# Shaping a minibinder against a staphylococcal YueH family protein

The starting design is a helical minibinder of 93 residues, set against a YueH family protein from Staphylococcus. Nothing here is measured: every structure and outcome is computed.

Target: MRIRNSAVDRLKIKEVQLAEVERQVYIYKNESERATLIAIPDLEWSMLLPDTQDEQELETELVMHLFTLMDDDDAEHIARQIIQWLQ

Starting design: SAPEQLRRVMMEVLEQQMAGGPLSEEGKRNLVSIFLRAPRYMMRLLKEAGELSEEMGEELFEVMAEVLAEVGVNAEDYREEYMRILREVLAEN

Predicted structure:
């Protein structure tokens, strides 16, 4: 029987469209700090999301940080996609 | 509450923007640009929840003003634009 848990289960690499370009989004669960790292390497940006916030608070935090990087519609869209992937 | 959440997020963004030291004048303008977009997002959420009013709008402005004061920016210079945004959101059907 194979062990099913691996480092891959803590790492997700997803793709989003931003300004007609596909960009990777890295999602790392940091269990020791009880937080999730969200990174978009092409934009040289990352943040930590605490695991204790509810979904609406997390979405709002993501959106407002993404305002530093992109237009409002893109920020809201990408934030919602990230929240869905965290589930 | 919405004002408490806005303050927390604005302070986090401010701290991130200041990680390399005090903000330049261009950095301050960029921060204001970001901060004027954040209340609109929260206003829409509050309106959908039936909680947006002119009084709530003023509370959110006061939060923004307190945070901008940390970097020497007078939020009153932006009140007209902020109030335009608030009126637009309040008038949406």
């Amino acid at each position: 029987m194979r062990i099913r848990n691996s480092a891959v289960d803590r790492l997700k690499i997803k793709e989003v469209q931003l300004a007609e370009v596909e960009r990777q989004v890295y999602i790392y669960k940091n269990e020791s700090e009880r937080a999730t790292l969200i990174a978009i390497p092409d934009l040289e940006w990352s943040m930590l999301l605490p695991d204790t916030q509810d979904e609406q608070e997390l979405e709002t935090e993501l959106v407002m940080h993404l305002f530093t990087l992109m237009d409002d519609d893109d920020a809201e869209h990408i934030a919602r996609q990230i929240i869905q992937w965290l589930q | 509450s919405a004002p408490e959440q806005l303050r927390r997020v604005m302070m986090e963004v401010l701290e991130q923007q200041m990680a390399g030291g005090p903000l330049s004048e261009e950095g301050k303008r960029n921060l204001v640009s970001i901060f004027l977009r954040a209340p609109r997002y929260m206003m829409r959420l509050l309106k959908e929840a039936g909680e947006l009013s002119e009084e709530m709008g003023e509370e959110l402005f006061e939060v923004m003003a307190e945070v901008l004061a940390e970097v020497g920016v007078n939020a009153e210079d932006y009140r007209e634009e902020y109030m335009r945004i608030l009126r637009e959101v309040l008038a949406e059907n």

Binder helices 1 and 2 lie along a largely helical patch of the target. Binder L6, V9, A38 and M42 surround target M64, while binder V13 and I34 meet target T68. Binder Y41 spans target T60, V63, F67 and E76. The binder's R8, R37 and R44 form salt bridges with the target's E61, D72 and E76, respectively.

Each round makes swaps in the template, the best design so far. Swapped residues always belong to the binder.

## Round 1: A38→T/Y41→L

A38→T/Y41→L gives a much worse predicted binder. In helix 2, A38 touches target M64 and F67 beside the broad contact made by Y41. The variant has no reliable placement. Losing the ring or crowding a polar, branched threonine into this greasy patch could be responsible.

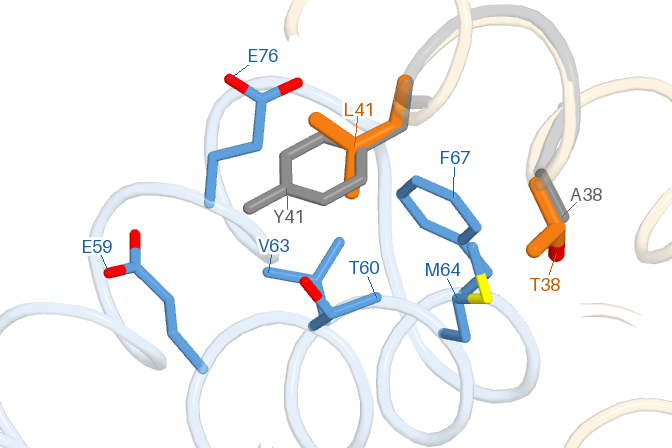
A38→T/Y41→L overlaid on the earlier pose near target M64 and F67, with old side chains gray, new ones orange and target residues blue. Each close-up shows one of several predicted models, with close polar atoms joined by dashes; the text follows the consensus of the predictions, so the two can differ.

## Round 2: L6→Y/Y41→I

With L6→Y/Y41→I, the binder is predicted to bind less readily, and its position becomes uncertain. Tyrosine may be too bulky where L6, in helix 1, meets target M64. Isoleucine may also cover too little of the surface under Y41.

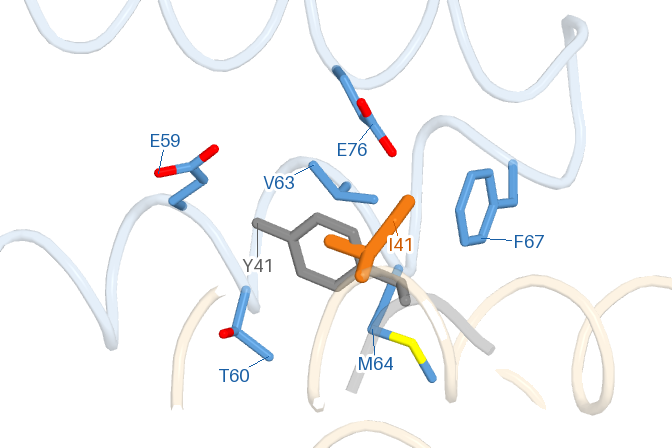
Y41→I near target T60, V63, F67 and E76.

## Round 3: Y41→M/M42→D/R44→K

The modelled Y41→M/M42→D/R44→K variant binds far less favorably than the template and finds no convincing pose. These helix 2 swaps remove the ring, put a charge where M42 touches target M64, and alter the partner of target E76. Burying aspartate is usually costly, but the effects cannot be separated.

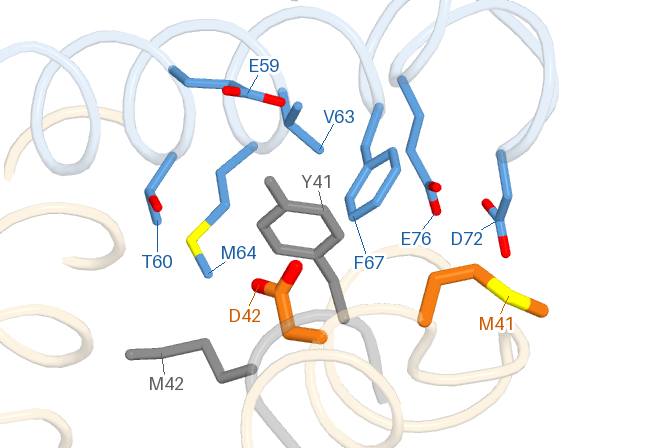
Y41→M/M42→D overlaid on the earlier pose near target V63, M64 and F67.

## Round 4: V13→I/E54→D

V13→I/E54→D yields a much better predicted binder and becomes the template. In helix 1, I13 meets target H65 and T68 as valine did, perhaps filling the space better with its extra carbon. Position 54, in helix 3, stays off the interface. Binder Q5 gains contact with target E61, and binder L45 with target T60. Neither swap is tested alone.

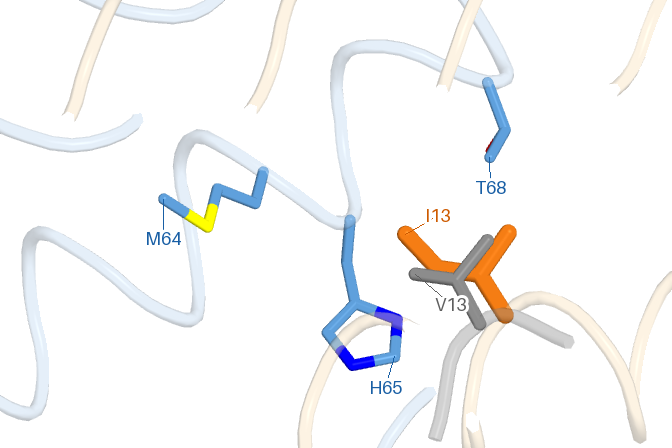
V13→I beside target M64, H65 and T68.

## Round 5: R37→V/A38→F

After R37→V/A38→F, the binder is expected to bind far less readily, with no dependable pose. In helix 2, R37 hydrogen-bonds to the backbone of target F67 and M70 and pairs with target D72. Valine can do neither, and phenylalanine may overfill the space by target M64.

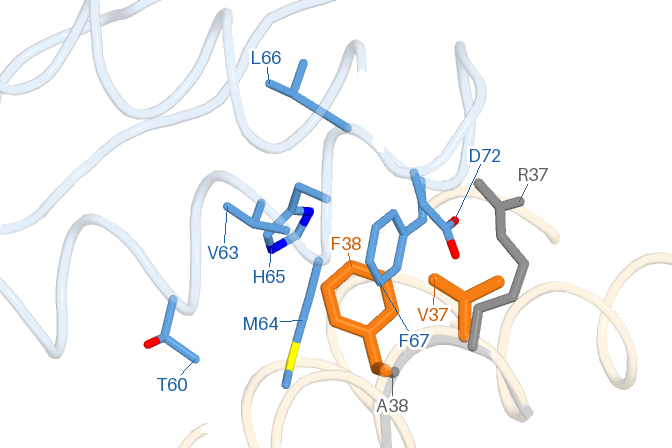
R37→V/A38→F overlaid on the earlier pose near target M64, F67 and D72.

## Round 6: L45→Q

In the predictions, L45→Q binds far less favorably than the template. L45, in helix 2, rests against target T60, whereas the glutamine variant cannot be placed reliably. This lone swap suggests that the position needs a nonpolar side chain.

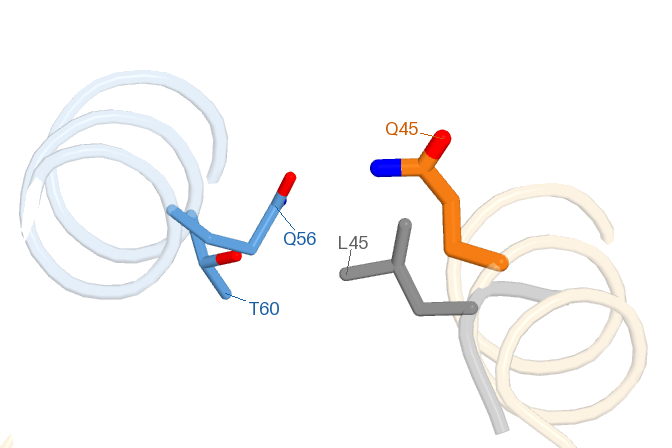
L45→Q overlaid on the earlier pose near target Q56 and T60.

## Round 7: R7→K

R7→K brings essentially no change in predicted binding. Neither side chain at this helix 1 position holds onto the target, and the charge is preserved. Binder Q5 loses its contact with target E61 at no apparent cost. The template stays.

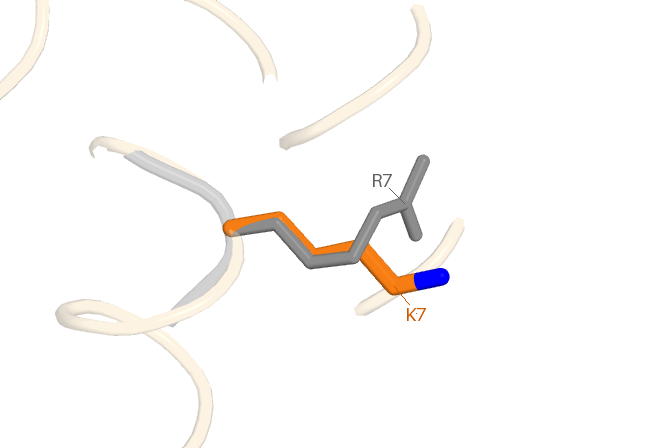
R7→K, with no target residue close enough to draw.

## Round 8: E88→S

Carrying E88→S, the binder is predicted to bind about as before. This helix 4 position makes no lasting target contact with either residue, which probably explains its tolerance. The swap is not kept.

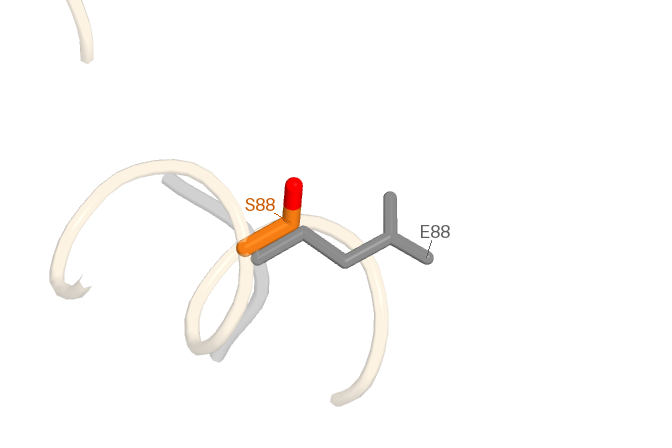
E88→S, with no target residue within drawing range.

## Round 9: Q16→E

The modelled Q16→E variant binds less favorably than the template. In helix 1, Q16 only grazes target W45, S46 and H65; glutamate still brushes W45 and H65, and binder Q5 gains contact with target E57. These small changes explain little, but added negative charge may suit this acidic target poorly.

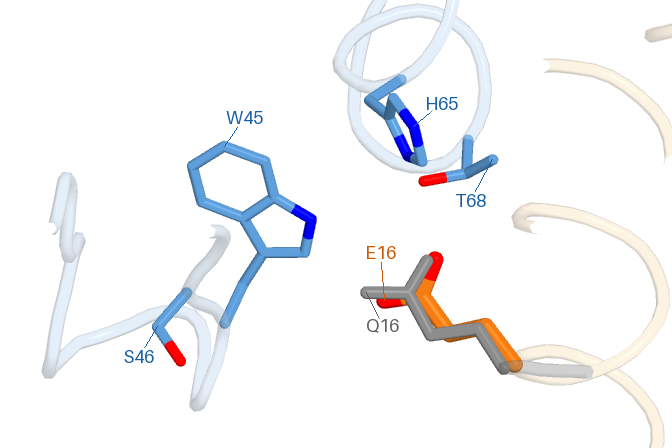
Q16→E near target W45, S46 and H65.

## Round 10: E25→P/S33→D/A38→M

E25→P/S33→D/A38→M makes a better predicted binder and is carried forward. All lie in helix 2, but only position 38 engages the target. Alanine in the template touches target M64, while flexible methionine reaches target F67 too, a plausible but unisolated source of the gain. Binder V9 picks up target H65, and binder L6 slips off target M64.

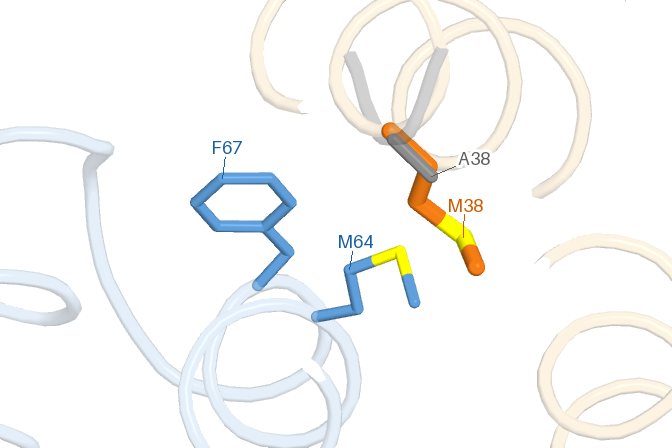
A38→M beside target M64 and F67.

## Round 11: Q16→S/I34→V

With Q16→S/I34→V, the binder is expected to bind much as before. Serine gives up a faint contact with target H65. In helix 2, V34 keeps isoleucine's contact with target T68 and adds target F67. Both positions seem to accept something smaller, and the template stands.

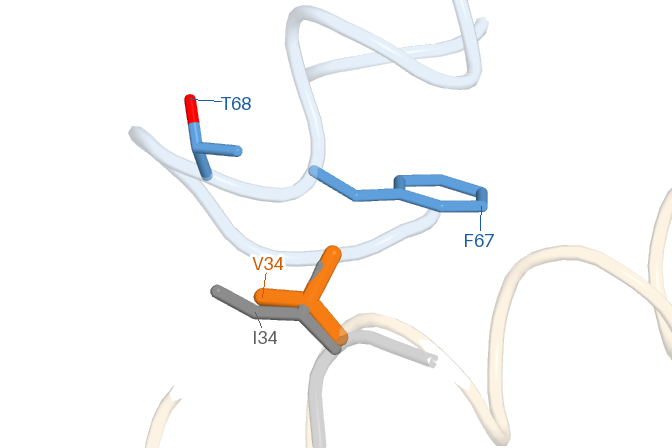
I34→V beside target F67 and T68.

## Round 12: I13→V/M38→A/D54→E

In the model, I13→V/M38→A/D54→E binds far less favorably than the template. These reversions leave V13 on target H65 and T68, but A38 loses target F67. Binder Q5 and V9 lose target E61 and H65, respectively, while binder L6 regains target M64. Position 54 remains out of contact, so reduced bulk at 13 and 38 is the likelier cause.

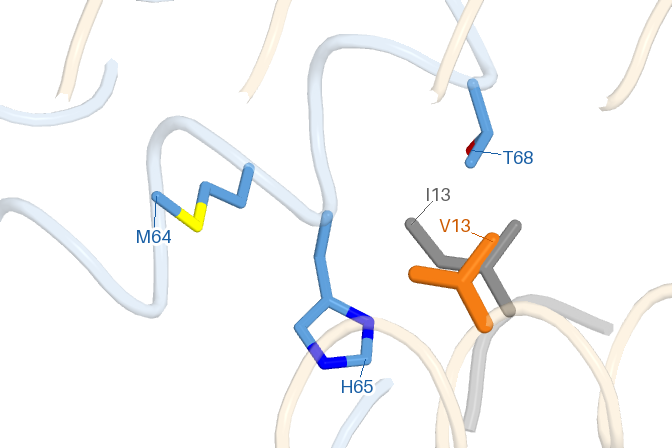
I13→V beside target M64, H65 and T68.

## Round 13: L6→K/V9→Y/Q17→N

L6→K/V9→Y/Q17→N produces a much worse predicted binder with no trustworthy pose. In helix 1, V9 nestles against target E61, M64 and H65, where tyrosine may not fit. L6 and Q17 only skim target M64 and T68, respectively, though their swaps could also contribute.

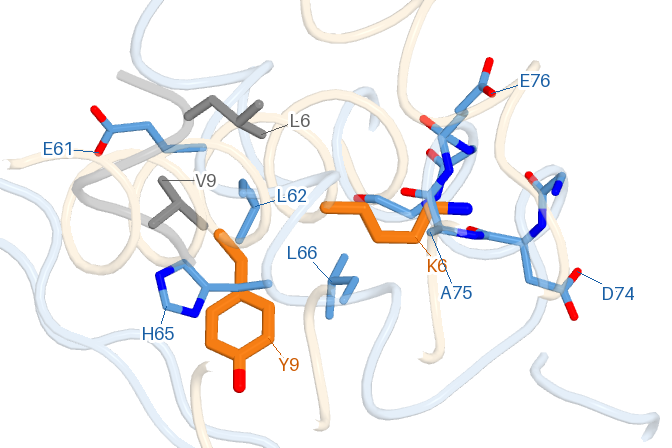
L6→K/V9→Y overlaid on the earlier pose near target E61, L62 and H65.

## Round 14: R37→L/M38→L

Given R37→L/M38→L, the binder is predicted to bind far less readily. L37 still touches target F67 and D72, but arginine's salt bridge and backbone hydrogen bonds are gone. L38 retains target M64 and F67, while binder I13 loses target H65. The missing polar bonds probably matter most.

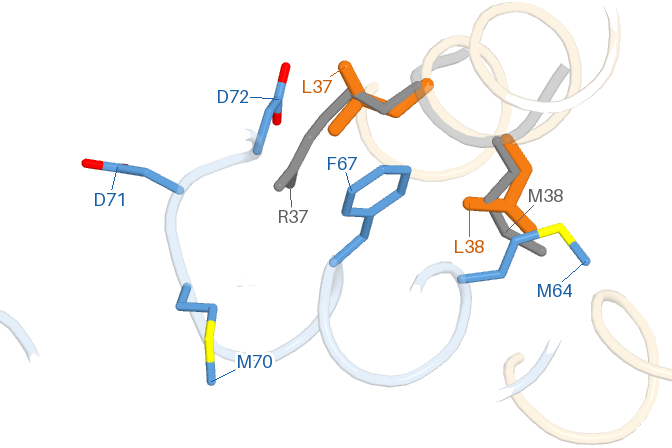
R37→L/M38→L near target M64, F67, M70 and D72.

## Round 15: R44→D/L45→I

The computed R44→D/L45→I complex is far less favorable than the template's. Aspartate breaks the salt bridge to target E76 and may repel it, while isoleucine loses leucine's contact with target T60. The binder shifts, and its R37 no longer lies against target D72, although their salt bridge remains.

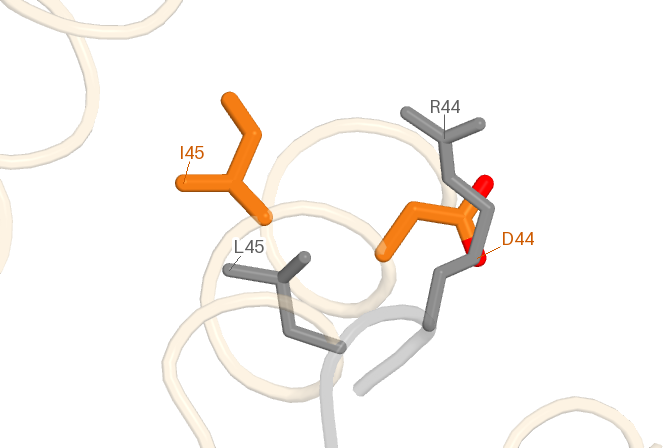
R44→D/L45→I with the old binder overlaid on the new pose and no target residue close enough to draw.

## Round 16: P39→A

P39→A gives a better predicted binder and becomes the template. Neither residue holds the target directly. Proline lacks the backbone NH that a helix uses for hydrogen bonding, so alanine may steady helix 2 between binder M38 and Y41. Binder L6 regains target M64, while binder V9 loses target H65.

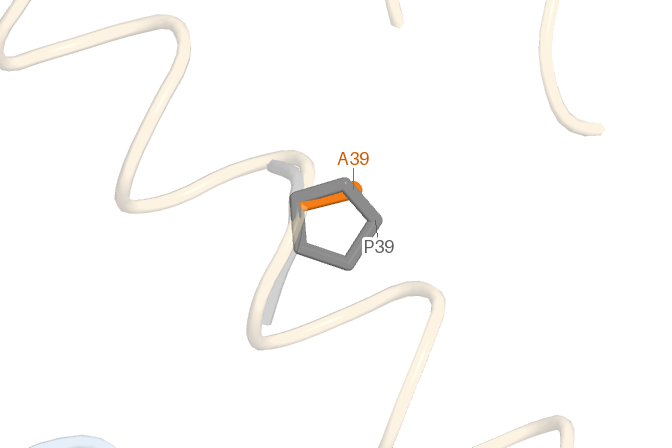
P39→A, with no target residue near enough to show.

## Round 17: M42→L

With M42→L, the binder is expected to bind about as readily as before. Leucine takes over methionine's contact with target M64, suggesting that similar nonpolar bulk suffices. The template keeps methionine.

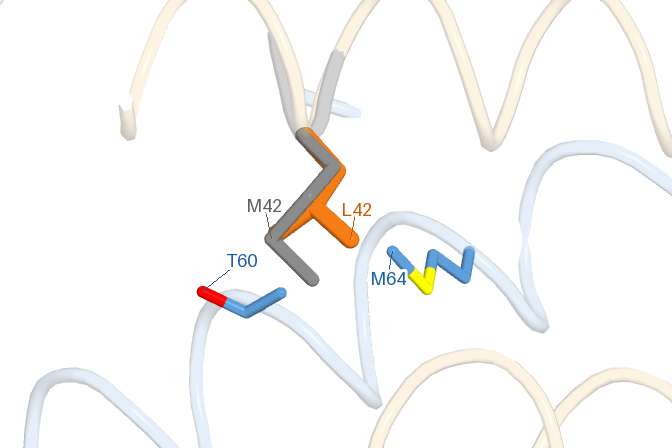
M42→L near target T60 and M64.

## Round 18: R37→E

The modelled R37→E variant binds far less favorably than the template. Arginine's bonds to target F67, M70 and D72 vanish, and the binder adopts a different pose, with E37 against target V8. Glutamate cannot donate those hydrogen bonds and probably repels target D72. This lone swap supports R37 as an anchor.

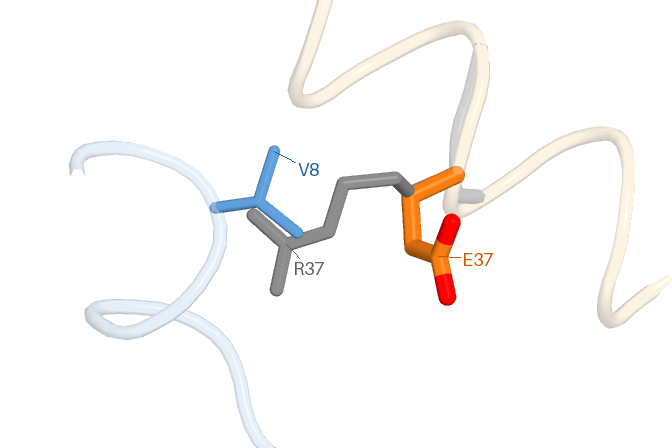
R37→E with the old binder overlaid on the new pose, showing target V8.

## The final design

The best design comes from round 16 and carries V13→I/E25→P/S33→D/A38→M/P39→A/E54→D. It is predicted to bind far better than the start, with a confidently modelled interface.

Final design: SAPEQLRRVMMEILEQQMAGGPLSPEGKRNLVDIFLRMARYMMRLLKEAGELSDEMGEELFEVMAEVLAEVGVNAEDYREEYMRILREVLAEN

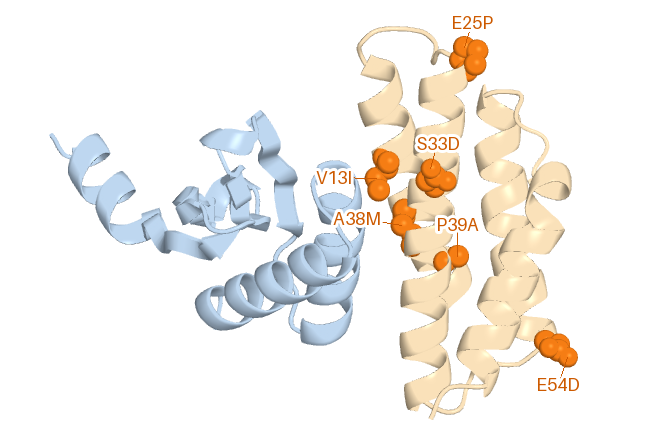
The final complex, with the target pale blue, the binder pale orange and side chains that differ from the start as orange spheres.

## What this target wants

The predictions favor a nonpolar center around target M64 and F67, bordered by positive charges. The best arrangement has binder I13 against target H65 and T68, and binder M38 across target M64 and F67, though each arrives with other swaps. Binder L45 against target T60 matters. Binder position 42 accepts methionine or leucine, and 34 appears to accept isoleucine or valine. Binder L6, V9 and Y41 are worth keeping, although their replacements only fare badly in combination.

At the border, the models favor binder R37 for target D72 and the nearby backbone. Binder R44 pairs with target E76, and binder R8, never swapped, with target E57 and E61. Binder Q5 and E12 add hydrogen bonds to target E61 and H65, respectively. Behind the interface, alanine is preferred to proline at binder position 39.

The predictions argue against acids at binder positions 16 and 37 and glutamine at 45. Less certainly, they also discourage acids at 42 and 44 and aromatic rings at 6, 9 and 38.